# Minibinder design against a hydrogenase maturation protease

The target was the hydrogenase maturation protease of Candidatus Aminicenantes bacterium.

Target sequence: MNTDAVPKTKILVYGIGNPGRQDDGLGSALVARLEKKKIRGLRLEVDYQLQVEDSLLFSDQDLVIVADALKTGPGPFILHKVKPAGDFTFTSHSLPPAAVAFLCQKLYYKAPAVYILGIRGYEFEPGEKLSPKARENLEQALAFLLGILKQPSSLLKSSAIMAEKAEPKTESGRRKNGKSKKRSPGA

Starting binder: MKLTKKQKLREQKNKQREIFRKAGFDSFEDAFNPPNATIEEIRELLKQIFKERQKLKKRYKEIEKRVLK

This is the structural model for those sequences.
Amino acid sequence: MNTDAVPKTKILVYGIGNPGRQDDGLGSALVARLEKKKIRGLRLEVDYQLQVEDSLLFSDQDLVIVADALKTGPGPFILHKVKPAGDFTFTSHSLPPAAVAFLCQKLYYKAPAVYILGIRGYEFEPGEKLSPKARENLEQALAFLLGILKQPSSLLKSSAIMAEKAEPKTESGRRKNGKSKKRSPGA
Amino acid sequence: MKLTKKQKLREQKNKQREIFRKAGFDSFEDAFNPPNATIEEIRELLKQIFKERQKLKKRYKEIEKRVLK
């Protein structure tokens, strides 16, 4: 443990999902495991979903990790960096981390590094028990996250490519340089 | 207040919608031309909502610990 007079990185781990729906409780289960470790300086939160006022909490952090269950995709887990996105609508659906990050910039002029830690789950029926495979994935995600918490600097660098776990698949014969011009949403 | 968890979530989502509408953060679906609200007013409202939400979370957690051994 390094005790040189470097300010401690402020880290939030926010578990989301419904713990009454089996593996949809992976986010809250991860946070519960971190609570038992009593890690100094770590902020922990749990909720069913993110809310607008969580942008205030994000604004106080250097690093935010949103832990959530994945219903599909690669196991055991993925980590990807969130880009703030301001083109959301108020359609009463859940608020994505990208929207909260955007609000953090817009309202508080802060840009914490925000990541999603997606833990692969398999069973999502009513029930509080994680499936055996989801528990295995949770243990691996927890071990990985503990490593990050000891040395978070790799996630704070803009050149860190932790969120690129899947190889980019540009289809042969398709141009990818031309991003569609953003139609100005101003009107 | 005797709202169910589902009803509480719905009302909280409605508050979110109003906050953003008043701040002009609506998407360009533009059905929401809110009254002017300063960024400072929005920050203060979010601070109050966050504080109340944290109080409720702490209170429920304490109740659960005392009921569930």
């Amino acid at each position: 443990m390094n005790t040189d007079a470097v300010p401690k990185t402020k880290i939030l781990v926010y578990g989301i999902g419904n713990p009454g729906r089996q593996d949809d409780g992976l986010g809250s289960a991860l946070v519960a495991r971190l609570e038992k470790k009593k890690i100094r300086g770590l902020r922990l939160e749990v909720d069913y979903q993110l809310q607008v006022e969580d942008s205030l909490l994000f604004s106080d952090q250097d690093l935010v990790i949103v832990a959530d269950a994945l219903k599909t995709g690669p196991g055991p887990f993925i980590l990807h960096k969130v880009k703030p996105a301001g083109d959301f609508t108020f359609t009463s659906h859940s608020l994505p981390p990208a929207a909260v990050a955007f609000l953090c910039q817009k309202l508080y002029y802060k840009a914490p590094a925000v990541y999603i830690l997606g833990i692969r789950g398999y069973e999502f029926e009513p029930g509080e028990k994680l499936s055996p495979k989801a528990r295995e994935n949770l243990e691996q995600a927890l071990a990985f996250l503990l490593g990050i918490l000891k040395q978070p600097s790799s996630l704070l660098k803009s050149s860190a490519i932790m969120a690129e776990k899947a190889e980019p698949k540009t289809e042969s014969g398709r141009r990818k340089n031309g991003k569609s011009k953003k139609r100005s949403p101003g009107a | 207040m005797k709202l169910t968890k589902k009803q509480k979530l719905r009302e909280q989502k409605n508050k979110q919608r109003e906050i953003f509408r008043k701040a002009g953060f609506d998407s360009f679906e533009d059905a929401f031309n809110p009254p002017n609200a300063t960024i400072e007013e929005i920050r203060e409202l979010l601070k109050q909502i966050f504080k109340e939400r944290q109080k409720l979370k702490k209170r429920y957690k304490e109740i659960e610990k005392r009921v569930l051994k």

Every structure described here, and every rise, fall or tie in rank, was computed rather than measured.

## 1. S27G

The S27G mutant ranked level with the starting design, which remained the template. Ser27, in a binder loop, had only grazed the target's Phe88 and Thr89, and glycine brushed Phe90 instead. Neither made a firm contact, so removing the small polar side chain probably cost little.

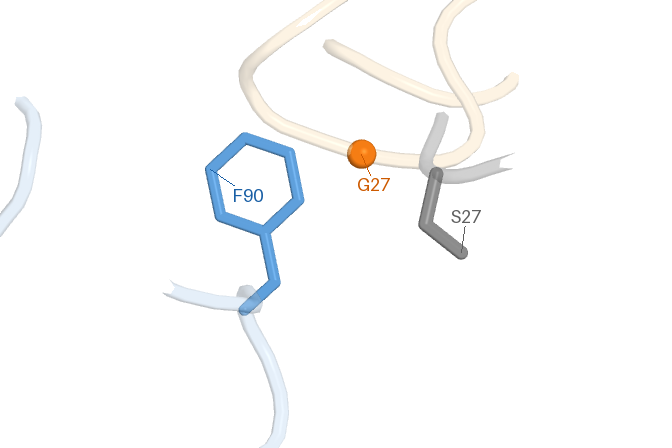
S27G is shown near the target's Phe90, with the old side chain in gray, the new one in orange and target residues in blue. The close-ups each come from a single predicted structure, whose polar contacts are dashed; the text counts only contacts that most of the models share.

## 2. F25S

Swapping in serine with F25S made no real difference to the rank, and the template stayed. The binder's loop residue Phe25 had lightly touched the target's Phe90, whereas serine had no lasting contact. The binder also moved: its Gln16 left the target's Gln51 and Val52, while its Phe28 came against Lys106. These changes may have offset each other.

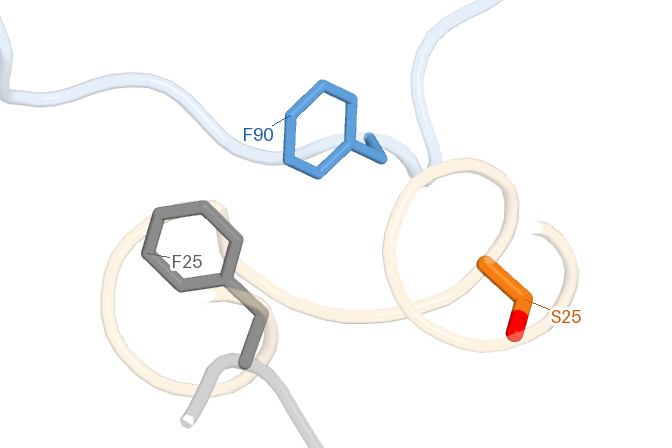
F25S is shown beside the target's Phe90, with the old binder overlaid on the new pose.

## 3. F28R

F28R ranked about the same as the template and was not kept. In this pose Phe28, on the binder's second helix, had no regular partner on the target, and arginine only skimmed Thr89. The binder's Gln16 slipped off the target's Val52. Trading an aromatic ring for a charge was probably tolerated because the ring was doing little at the interface.

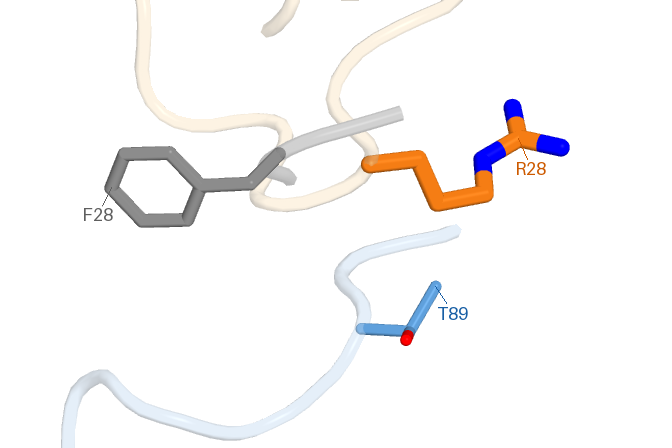
F28R is shown near the target's Thr89, with the old binder overlaid on the new pose.

## 4. R43F

With R43F the design ranked far lower, so the template was unchanged. The binder's Arg43, on helix 3, had hydrogen-bonded to the backbone of the target's Leu107 and rested against Tyr108. The mutant could not be placed reliably on the target, leaving no new contacts to interpret. Phenylalanine cannot donate a side-chain hydrogen bond, which suggests that this polar anchor had helped to position the binder.

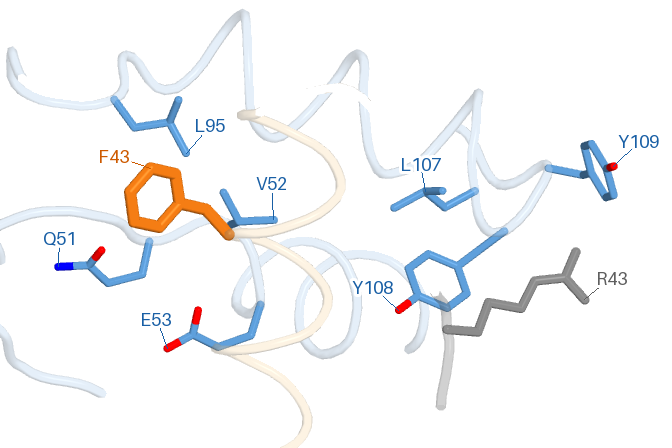
The R43F mutant is overlaid on the earlier pose, among target residues including Leu107, Tyr108 and Tyr109.

## 5. Q12H

The Q12H mutant ranked far higher and became the template. Gln12, on the binder's first helix, had made only glancing contact with the target's Glu53. Histidine hydrogen-bonded to that glutamate and lay against Gln51, a pairing that suits a flat ring carrying a hydrogen-bond donor.

The binder settled into a new position. Its Lys8 now leaned on and hydrogen-bonded to the target's Tyr48, and its Leu9 met Gln49, while its Gln16 gave up its hold on Gln51 and Val52. The gain plausibly came from both the histidine's own contacts and this reseating of helix 1.

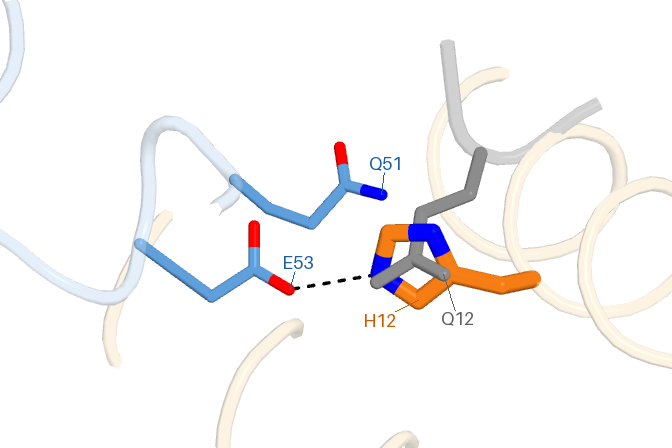
Q12H is shown with the target's Gln51 and Glu53.

## 6. F50L

F50L left the rank essentially unchanged and was not carried forward. Phe50, on binder helix 3, had sat against the target's Glu53 and Leu57, and leucine kept both while also reaching Leu56. Among small changes elsewhere, the binder's Gln54 lost its hydrogen bond to the target's Glu45 and its Leu9 touched Tyr48. This leucine-rich patch appeared to accept a sizeable hydrophobic side chain without needing an aromatic one.

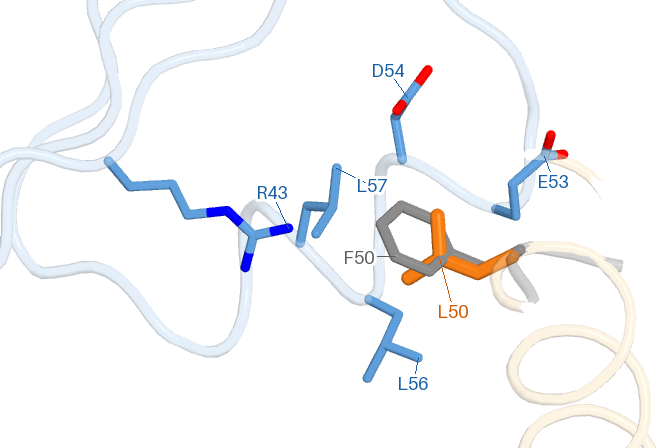
F50L is shown among target residues including Glu53, Leu56 and Leu57.

## 7. I49A

I49A ranked far lower than the template and was dropped. On binder helix 3, alanine still touched the target's Glu53, as isoleucine had, so the local contact did not explain the fall. The larger change was a movement of the binder: its Lys5 and Lys8 came away from the target's Tyr48, while its Lys6 took up that ring and its Lys13 met Gln49 and Gln51. In this template, the smaller side chain may have let helix 1 slip from its seat.

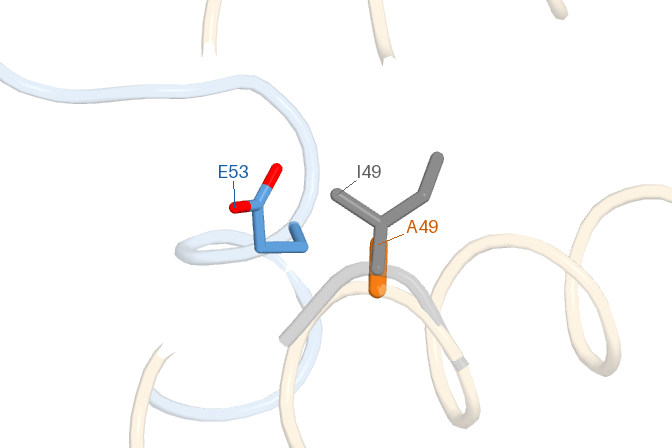
I49A is shown beside the target's Glu53.

## 8. I39D

The rank held steady with I39D, and the template remained as it was. Ile39, near the start of binder helix 3, had made nonpolar contact with the target's Leu107 and Tyr109. Aspartate hydrogen-bonded to Tyr109 instead, and the binder's Arg43 moved against Leu107. Tyrosine offers both a ring and a hydroxyl, which may be why such different side chains served equally well.

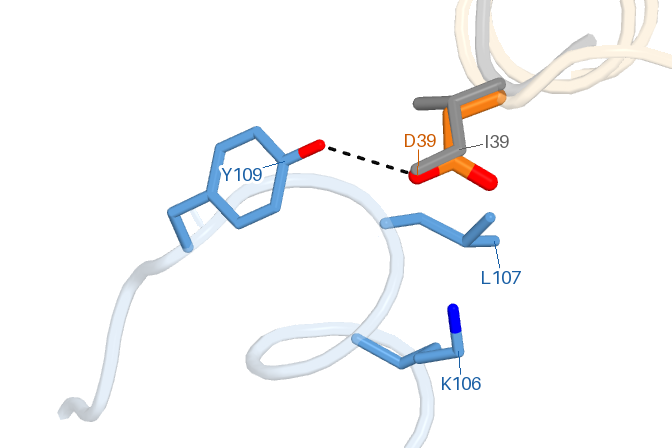
I39D is shown with the target's Lys106, Leu107 and Tyr109.

## 9. H12A

H12A ranked far lower, leaving histidine in the template. The binder's His12 had engaged the target's Gln51 and Glu53, but alanine, short and unable to hydrogen-bond through its side chain, reached neither. The binder shifted, its Lys8 leaving the target's Tyr48 and its Lys2 losing a salt bridge to Glu128. A new salt bridge from the binder's Lys61 to the target's Glu35 did not make up for this. The result supported the idea that His12 held helix 1 in place.

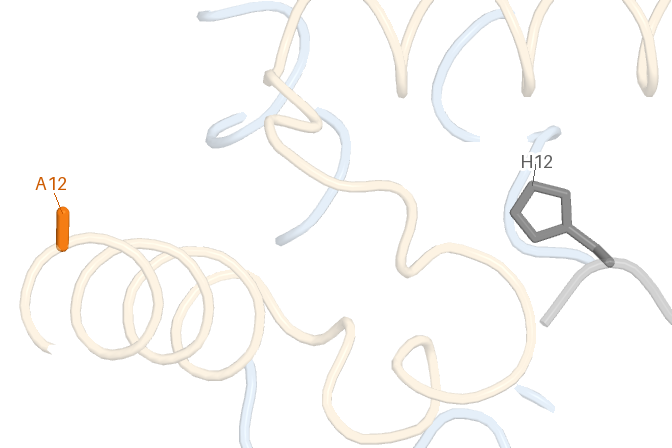
H12A is shown with the old binder overlaid on the new pose and no target residue close enough to draw.

## 10. Q16L, I39A and I49H

Together, Q16L, I39A and I49H ranked far lower, and none was kept. On the binder, Leu16 lost glutamine's faint contact with the target's Val52 and Glu53, Ala39 fell short of Leu107 and Tyr109, and His49 touched Glu53 as isoleucine had. The binder changed position, breaking its links from Lys2 to the target's Glu128 and from Lys5 and Lys8 to Tyr48. No single swap could be blamed, although the loosening of helix 1 resembled that seen with I49A and H12A.

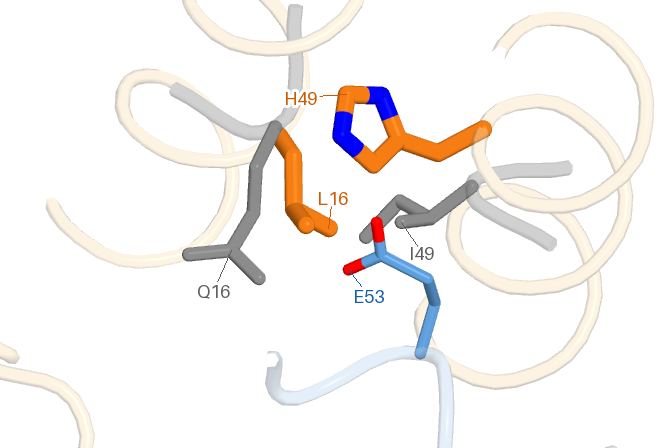
Q16L and I49H are shown near the target's Glu53, with the old binder overlaid on the new pose.

## 11. F28M, I39M and I49N

The mutant carrying F28M, I39M and I49N ranked far lower than the template and was set aside. In the template's current pose, the binder's Phe28 lay against the target's Val52 and Leu103, whereas methionine met Phe102 instead. The binder's Met39 kept Leu107 but not Tyr109, and its Asn49 only grazed Glu53. The whole binder moved, and its Lys2 and Lys8 again let go of the target's Glu128 and Tyr48. Poorer hydrophobic fit could have been responsible, but the swaps were not tested apart.

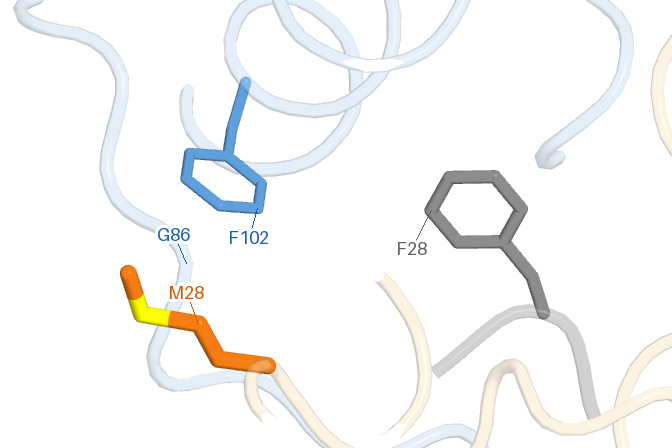
F28M is shown near the target's Gly86 and Phe102, with the old binder overlaid on the new pose.

## 12. R10K, P34N and I39D

Combining R10K, P34N and I39D gave a design that ranked higher, and all three entered the template. Binder positions 10, on helix 1, and 34, in a loop, made no sustained contact with the target before or after. Asp39 gave up isoleucine's contact with the target's Leu107 but both hydrogen-bonded to and rested on Tyr109, while the binder's Arg43 covered Leu107.

Since I39D alone had been neutral, the contacts did not fully explain the gain. The other swaps may have acted through the binder's own shape, but the credit belonged to the combination.

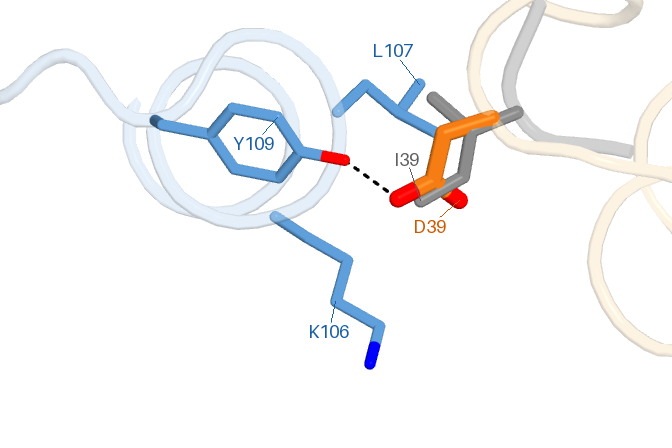
I39D is shown with the target's Lys106, Leu107 and Tyr109.

## 13. L9A, F28N and F50I

L9A, F28N and F50I together ranked far lower, so the template stood. The binder's Ala9 lost leucine's contact with the target's Gln49. Its Phe28 had nestled among the target's Val52, Phe90, Leu103 and Leu107, while the small, polar asparagine only brushed Val52 and Phe90. Ile50 kept the target's Glu53 and Leu57 but missed Leu56.

The binder shifted, its Lys8 leaving the target's Tyr48, and a new salt bridge from its Asp39 to Lys106 did not compensate. Losing nonpolar surface at several sites was a likely cause, though the share of each swap was unknown.

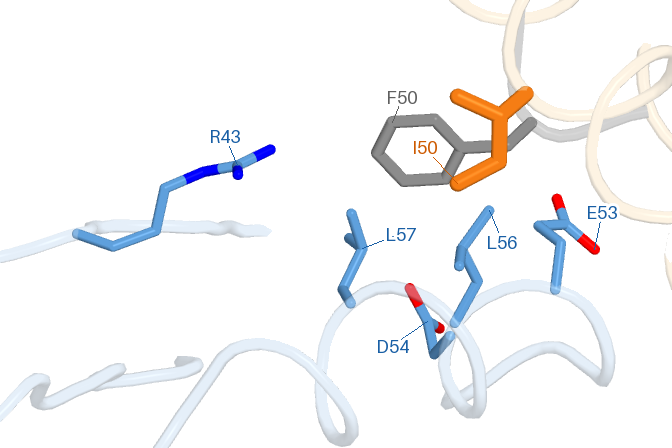
F50I is shown among target residues including Glu53, Leu56 and Leu57.

## 14. K2P, H12K and F50K

With K2P, H12K and F50K the design ranked lower and was not adopted. Proline removed the salt bridge from the binder's Lys2 to the target's Glu128. The binder's Lys12 paired with the target's Asp47, in place of histidine's contacts with Gln51 and Glu53. Its Lys50 still touched Glu53 but abandoned Leu56 and Leu57, bringing a positive charge close to the target's own Arg43. That repulsion and the lost contacts probably outweighed the new salt bridge, though no swap was isolated.

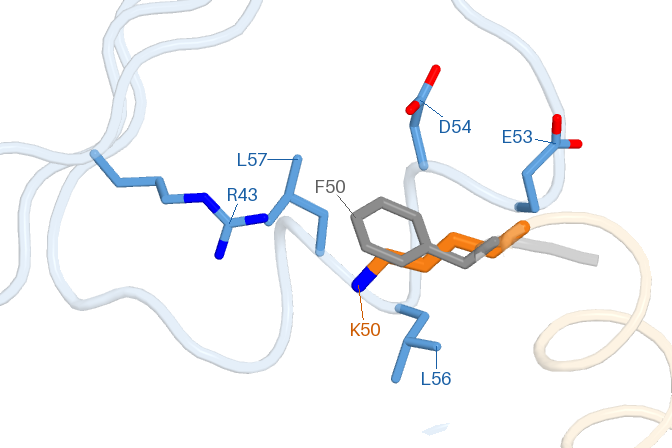
F50K is shown among target residues including Arg43, Glu53, Leu56 and Leu57.

## 15. I49A

Applied to the current template, I49A ranked about the same and was not retained. The binder's Ala49 touched the target's Glu53 just as isoleucine did, and this time the rest of the interface stayed put. The earlier penalty therefore seemed to depend on the background. R10K, P34N and I39D may have steadied the pose enough to make the bulk of Ile49 dispensable.

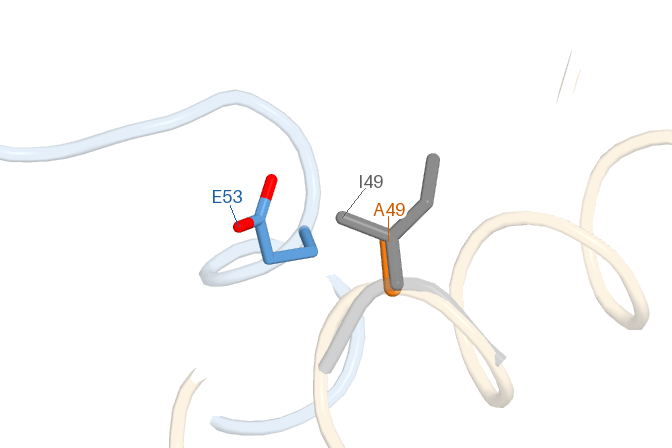
I49A is shown beside the target's Glu53.

## 16. Q48K

Q48K neither raised nor lowered the rank appreciably, and the template kept glutamine. Position 48, on binder helix 3, had no persistent target contact with either side chain, which probably explained its tolerance of a charge. A salt bridge appeared between the binder's Asp39 and the target's Arg174, without evident benefit.

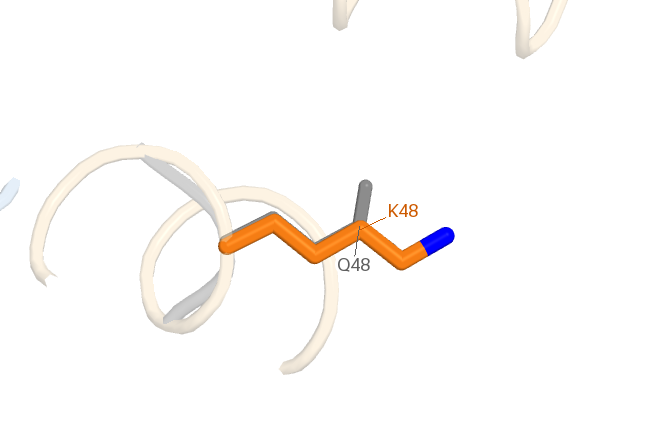
Q48K is shown with the old binder overlaid on the new pose and no target residue close enough to draw.

## The final design and what the target favors

The best design was the mutant from trial 12, carrying R10K, Q12H, P34N and I39D. It ranked far higher than the starting binder, and its interface was predicted with confidence.

Final binder: MKLTKKQKLKEHKNKQREIFRKAGFDSFEDAFNNPNATDEEIRELLKQIFKERQKLKKRYKEIEKRVLK

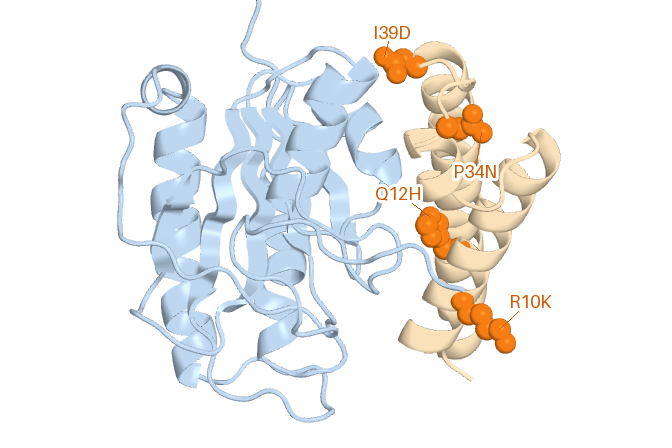
The final complex is shown with the target in pale blue, the binder in pale orange and the side chains that differ from the start as orange spheres.

The predictions favored histidine at binder position 12, set against the target's Gln51 and hydrogen-bonded to Glu53. With it came a seat for helix 1, with the binder's Lys5 and Lys8 on the target's Tyr48, its Leu9 on Gln49 and its nearby Lys2 paired with Glu128. After Q12H, every mutant that ranked far lower had lost the hydrogen bond from Lys8 to Tyr48.

Large nonpolar side chains covered the target's hydrophobic surfaces. The binder's Phe28 and Phe32 shared the patch around the target's Phe90, Leu103 and Leu107, and phenylalanine or leucine at binder position 50 suited Leu56 and Leu57. On helix 3, the models favored arginine at 43 for the backbone of the target's Leu107, and accepted isoleucine or aspartate at 39 beside Tyr109. The binder's Arg53 and Lys57, never varied, supplied positive charge for the target's acidic Glu45, Asp47, Glu53 and Asp54.

The predictions argued against alanine at binder position 12 and phenylalanine at 43. Less directly, because the swaps came in groups, they disfavored lysine at 50 and a small polar residue at 28 once Phe28 had joined the interface. Shrinking Ile49 was costly in one template and harmless in another, so a tolerated swap needed rechecking whenever the background changed.